The target is the flagellar FliJ protein from Rhodospirillales.

Target sequence: MAEGLATLVRVNEWAVDNKRRELGVLLRELNELVDKLSYLEHEVVVEQDTATNDPEEAGFLYGVYAEGVIQRRQNFDAAIRDKEAEINVARESLNEAYRTLKKFEVIRDNRDAREQKERDHIDQTELNDVGLETHWRYNSKQ

Starting nanobody, numbered sequentially along its chain: DVQLQESGGGLVQAGGSLRLSCAASGSISRLLAMGWWRQAPGKEREFVARINRFGNIPLADSVKGRFTISIDSAENTLALQMNRLKPEDTAVYYCFALRRRSYWGQGTQVTVSS

Predicted starting complex, target first:
């Protein structure tokens, strides 16, 4: 009974941890793509500056270079979109696992609260009985 | 499109602090990153700091421990807190935003005197 509920909580904690780990991997992969795209955009700024400062030969080479940048940007855009879709799926899976865990935690907490309330009632009844008996004996001598 | 406007630059003594701000007009919810680059006279533009959408915050080695970058989503602003400034930090600081390509502000001058 109590072990069964604790097992369900533990199993679902493990499931949440696994989903969180999976999401973490995907987030790291997305950040790597963003980092790489940021480096490409820095490269573009540097190459533009070079072409502007030496327009004769560097300008022609920059034109050829810029066409390649369009393709590289498109490739990053596609990879980032795909990764974002994977992350969305993983996030929904984690949310579902967390809801299931929460369900069992609430059941456990409600059970624990009832048991504590019953224990507190017993303690108060015992204290009241001692106090009444002491009061009775004292007053009876008077 | 995103339009960016920097502010907060100025003249400061070495060892001092400045806080740069970058106001973004337009939606920032679809940006992949926002950040700062700087360009000293006669030098190439160099990376300073970036906030990636999902939490990574890369900083240039030369500013780690001294500069802090943050975004206020409610105000649509990017901030760069610069502490313990050195003369070599003198540069025009550009705010940038990244979506499918980069968007840049006009820059704000930071001058650090000895």

All structures and changes in binding described here come from computer prediction, not from laboratory measurement.

Trial 1 takes the starting nanobody as the template and makes the edits N56->S in CDR2 and L98->N in CDR3. The variant is predicted to bind more weakly. In the template, N56 rests against target N31, and L98 against target L37 and S38. The variant cannot be placed reliably, so its contacts are unknown, but a polar asparagine may be a poor partner for the target's leucine.

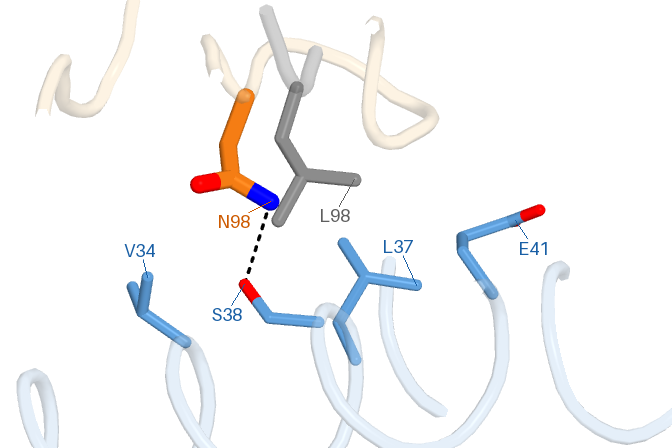
L98->N, with the old side chain in gray, the new one in orange, and target V34, L37, S38 and E41 in blue. Here and below, any dashes link polar atoms that lie close in one sampled model; the text counts only contacts that most of the models share.

Trial 2 makes R50->Y and R53->N, both in CDR2, and the modelled interface deteriorates. The template's R50 forms a salt bridge with target D35 and a hydrogen bond to S38, while R53 pairs with target E84. No dependable pose emerges. Neutral side chains cannot keep those salt bridges, which may explain the loss.

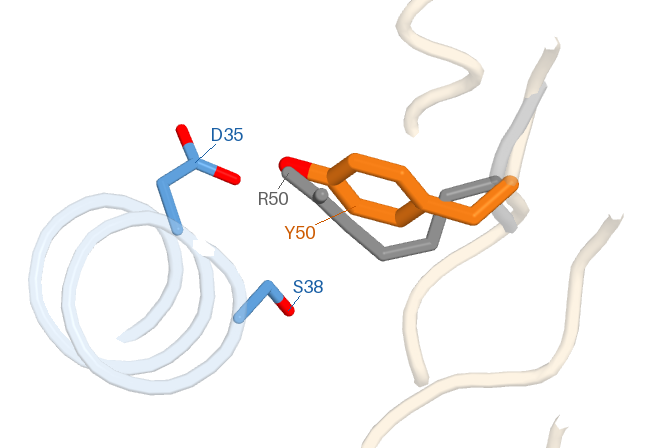
R50->Y near target D35 and S38, with the variant laid onto the template's pose.

Trial 3 combines L98->F and R101->K in CDR3. Predicted binding weakens. R101 only grazes target E41 and R73, whereas L98 sits against the target helix. A rigid ring may fit poorly there, though the variant's placement is too uncertain to tell.

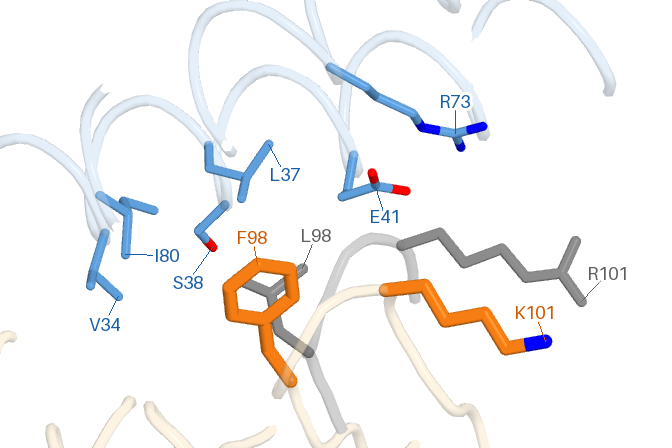
L98->F and R101->K among target L37, S38, E41 and R73.

Trial 4 pairs L98->F with N52->R in CDR2, and this too is predicted to bind more weakly. N52 lies just within reach of target N31, V34 and D35; the new contacts are unresolved. Phenylalanine is common to this trial and the previous one, but the long, charged arginine could also contribute.

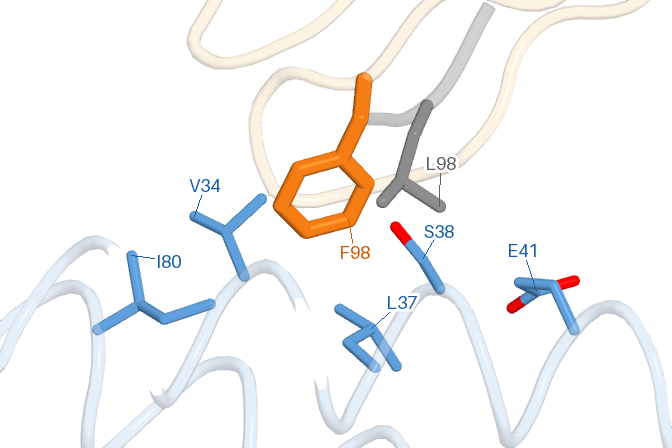
L98->F beside target V34, L37, S38, E41 and I80.

In trial 5, A33->V in CDR1 accompanies N56->T. The modelled interface deteriorates. A33 brushes target V34, and N56 leans on target N31. Both replacements branch close to the backbone and might crowd their surroundings, but there is no trustworthy pose to check this against.

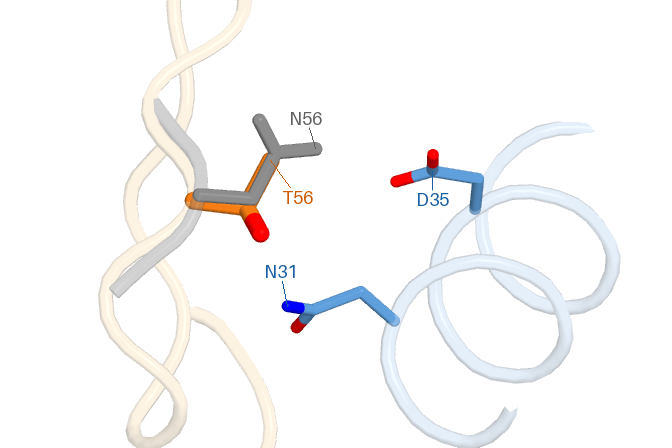
N56->T near target N31 and D35, with the variant laid onto the template's pose.

Trial 6 makes A33->S together with S102->Q in CDR3, and weaker binding is predicted. The template's S102 lies against target E41 and hydrogen-bonds to it through both side chain and backbone. Glutamine might disturb that arrangement, or serine at 33 might suit target V34 poorly. The variant finds no clear position on the target.

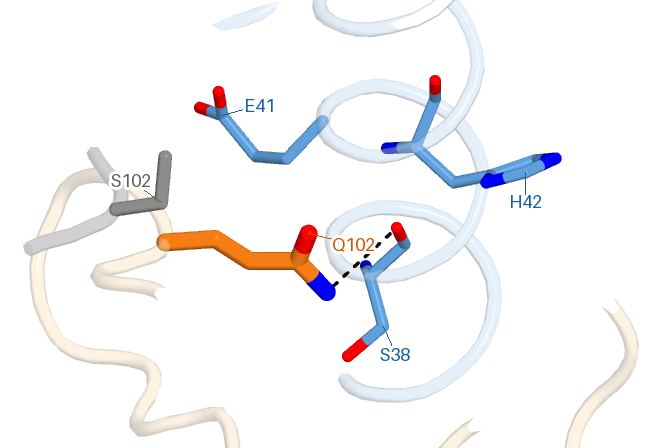
S102->Q beside target S38, E41 and H42.

Trial 7 brings N56->S and S102->Q together. Predicted binding is about unchanged, and the template stays. S56 still rests on target N31. Q102 remains against target E41 but hydrogen-bonds to S38 instead, while binder R101 comes near the like-charged target R73. Since this pair is tolerated, suspicion shifts toward L98->N in trial 1 and A33->S in trial 6, although edits need not act independently.

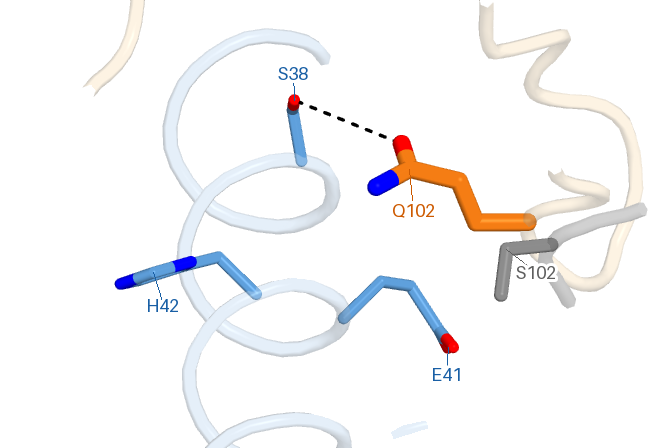
S102->Q with target S38, E41 and H42.

With trial 8, F54->I and P58->E in CDR2, the modelled interface deteriorates. F54 covers target L27 and L30, and P58 skims target D35. The variant has no reliable pose. Isoleucine may cover the leucines less well, and glutamate may be repelled by the aspartate.

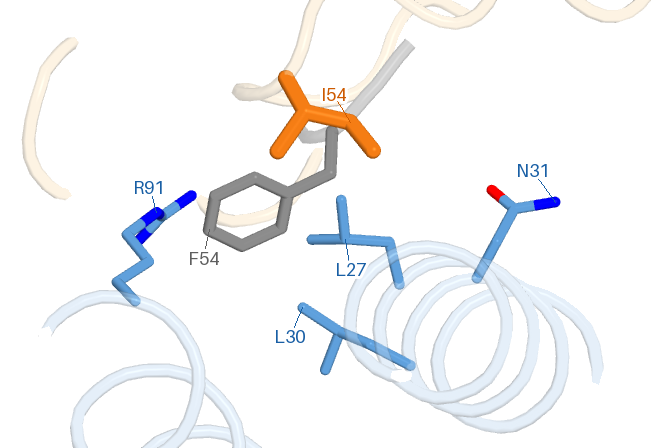
F54->I near target L27, L30, N31 and R91.

Trial 9 tries L98->W with R101->K and is predicted to bind more weakly. Tryptophan is far bulkier than the leucine that sits on target L37 and S38. Crowding is plausible, but the new contacts cannot be established, and the lysine may share the blame.

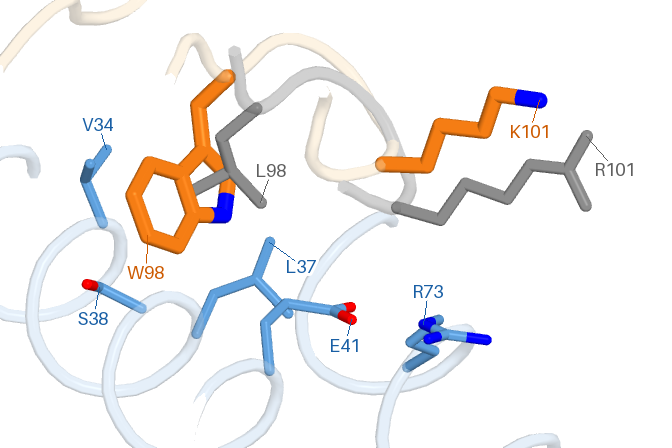
L98->W and R101->K among target L37, S38, E41 and R73.

Trial 10 joins R53->L to L98->F. Again the prediction is weaker binding. The edits remove the charge that pairs with target E84 and put a ring beside target L37. Either could matter, and the uncertain structure does not separate them.

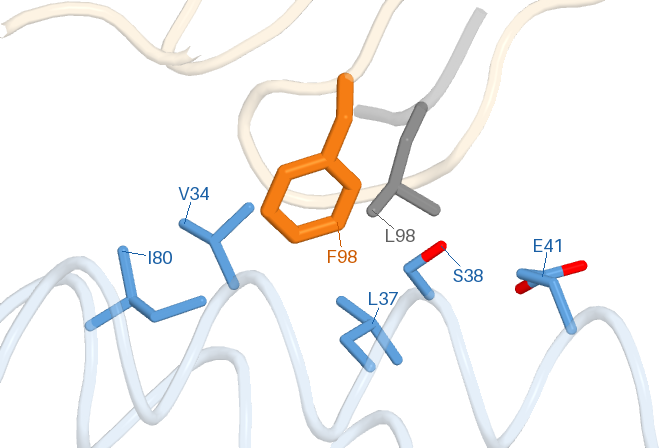
L98->F with target V34, L37, S38, E41 and I80.

Trial 11 makes L98->P and S102->A, and the modelled interface deteriorates. Alanine lacks the hydroxyl that bonds to target E41, while proline may distort the binder's backbone opposite target L37 and S38. These are inferences from chemistry, as no convincing complex forms in the model.

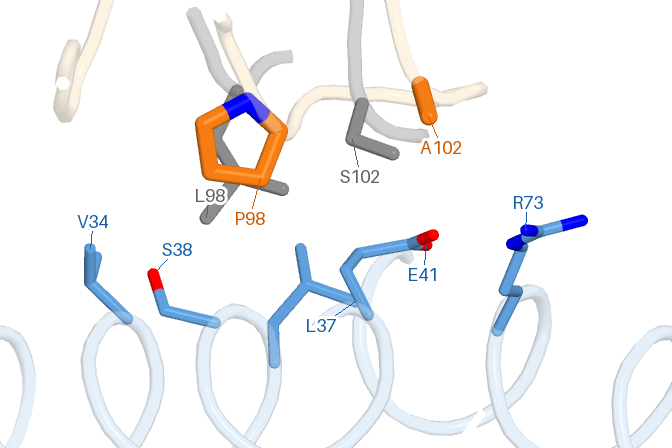
L98->P and S102->A near target L37, S38 and E41.

Trial 12, N52->G with L98->R, is predicted to bind more weakly. Glycine gives up light contact around target N31 and D35 and may loosen CDR2. Arginine brings a charge to the spot facing the hydrophobic target L37. Where this variant sits remains unclear.

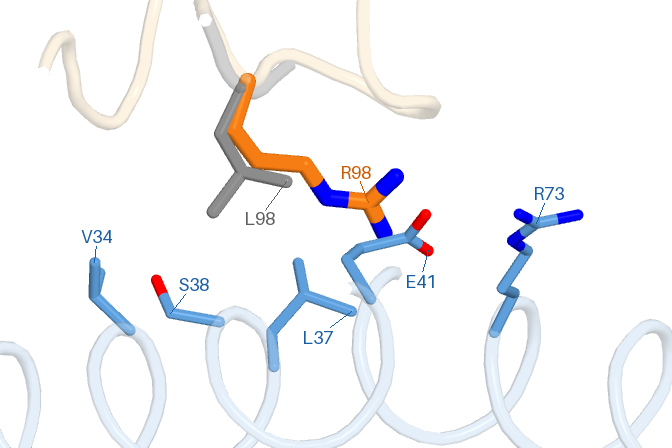
L98->R near target L37, S38 and E41, with the variant laid onto the template's pose.

Trial 13 introduces A33->E and R53->K. The variant is predicted to bind much more tightly. Where alanine only brushed target V34, E33 reaches out to hydrogen-bond with target S38, despite the nearby negative charge of D35. K53 keeps the salt bridge with target E84. Elsewhere, framework R45 gains a salt bridge with target D49, and binder R101 settles against target R73, although both are positive. The new polar contacts plausibly outweigh the repulsions, but neither edit can be credited alone. Both enter the template.

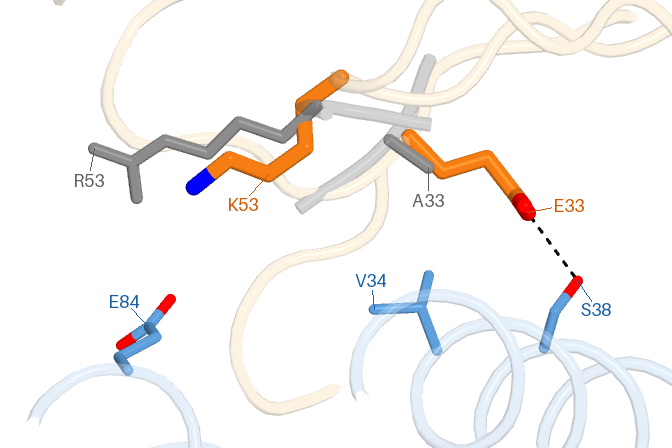
A33->E and R53->K with target V34, S38 and E84.

Trial 14 makes R99->L and S102->M in CDR3, and the modelled interface improves. Position 99 hardly meets target L37 before or after. M102 gives up serine's hydrogen bonds to target E41 and lies along both E41 and H42, suggesting that a long nonpolar side chain can compensate through packing. K53 loses its salt bridge with target E84, while binder R30 takes up that pairing and rests on the like-charged target R81. The close approaches of E33 to target D35 and of R101's charge to target R73 disappear, which may also help. Both edits are carried forward.

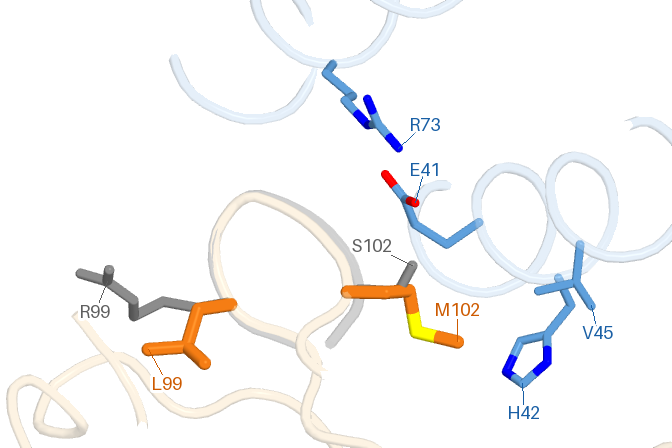
S102->M and R99->L with target E41, H42, V45 and R73.

Trial 15 makes F96->D and R101->N in CDR3. The variant is predicted to bind far more weakly. In the template, F96 lies against target H42 and R101 against target R73. The nanobody now adopts a different pose, with D96 lacking a stable partner and N101 meeting target Y98. Losing the ring against H42 may undermine the original arrangement, though the edits are not tested separately. Neither is kept.

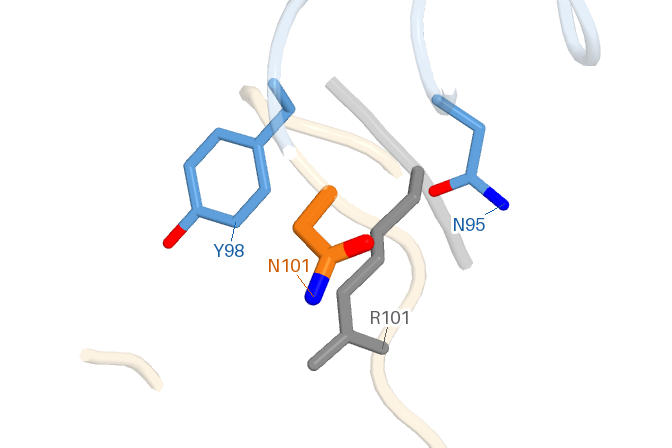
R101->N near target N95 and Y98, with the old binder laid onto the new pose.

Trial 16 applies F54->L and F96->L, and the modelled interface deteriorates. L54 keeps contact with target L30 and N31 but no longer reaches V34, and L96 fails to hold target H42. Binder E33 and W37 also lose their hydrogen bonds to H42, and binder E44 leaves target D49. Like charges again approach target D35 and R73. The smaller leucines seem to fill these spaces less well than the rings, and the template is retained.

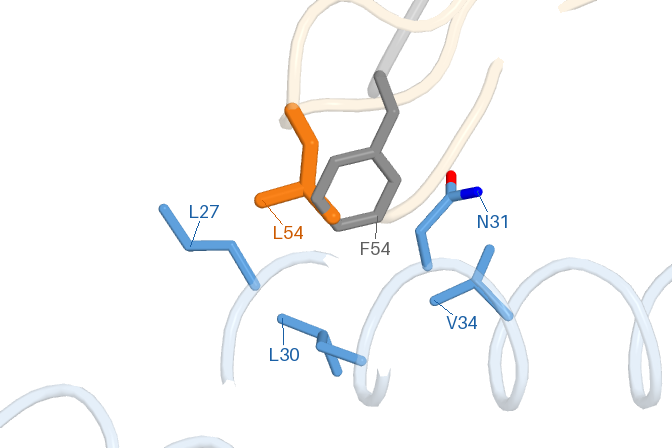
F54->L beside target L27, L30, N31 and V34.

Trial 17 combines P58->V and L98->I, and the variant is predicted to bind more tightly. Neither proline nor valine at 58 makes a lasting target contact, and I98 touches target L37, S38 and E41 just as the template's leucine does. The edited residues' own contacts therefore do not explain the gain. A subtle repositioning may contribute: M102 adds a backbone hydrogen bond to target E41 and contact with V45. Against this, F54 leaves target V34, R100 loses its salt bridge with target D77, and R101's charge nears target R73. Both edits are kept.

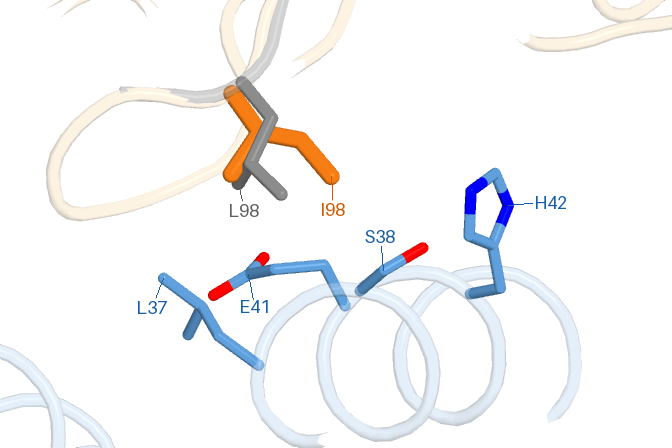
L98->I with target L37, S38, E41 and H42.

The best design carries A33->E, R53->K, P58->V, L98->I, R99->L and S102->M. It is predicted to bind much more tightly than the starting nanobody, and its interface is modelled with confidence.

Final sequence: DVQLQESGGGLVQAGGSLRLSCAASGSISRLLEMGWWRQAPGKEREFVARINKFGNIVLADSVKGRFTISIDSAENTLALQMNRLKPEDTAVYYCFAILRRMYWGQGTQVTVSS

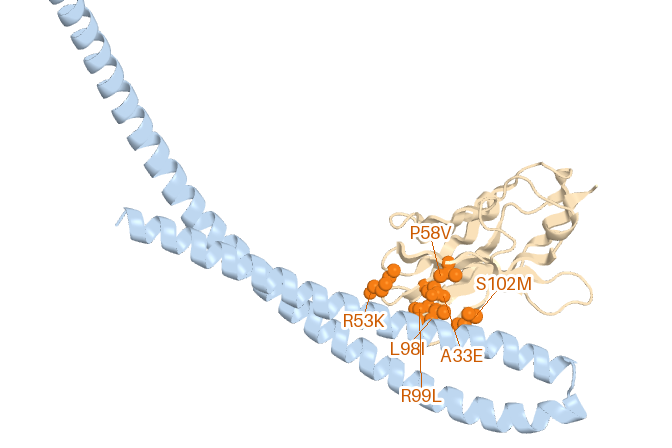
The whole final complex, with the target in pale blue, the binder in pale orange and the side chains that differ from the start as orange spheres.

The predictions favor a binder that covers the target's helical face from L30 to N53, centered on S38, E41, H42 and V45. Target H42 is surrounded by the binder's aromatic W37, F47 and F96, together with R50 and M102, while glutamate at binder position 33 hydrogen-bonds to both S38 and H42. Position 98 is best served by a medium aliphatic side chain, isoleucine or leucine, against target L37. Position 102 accepts several side chains, with methionine reaching along to target V45.

Toward one end of this face, the favored design places F54 on target L30 and N31, with N52 and N56 supplying hydrogen bonds. Toward the other, framework E44 and R45 engage target Q48, D49 and N53. A positive side chain, from binder position 53 or 30, pairs with target E84.

Because every edit is tested in a pair, the warnings are tentative. The predictions disfavor aromatic, polar, charged or proline residues at 98, replacing the rings at 54 and 96, and removing the positive charges at 50 and 53 together.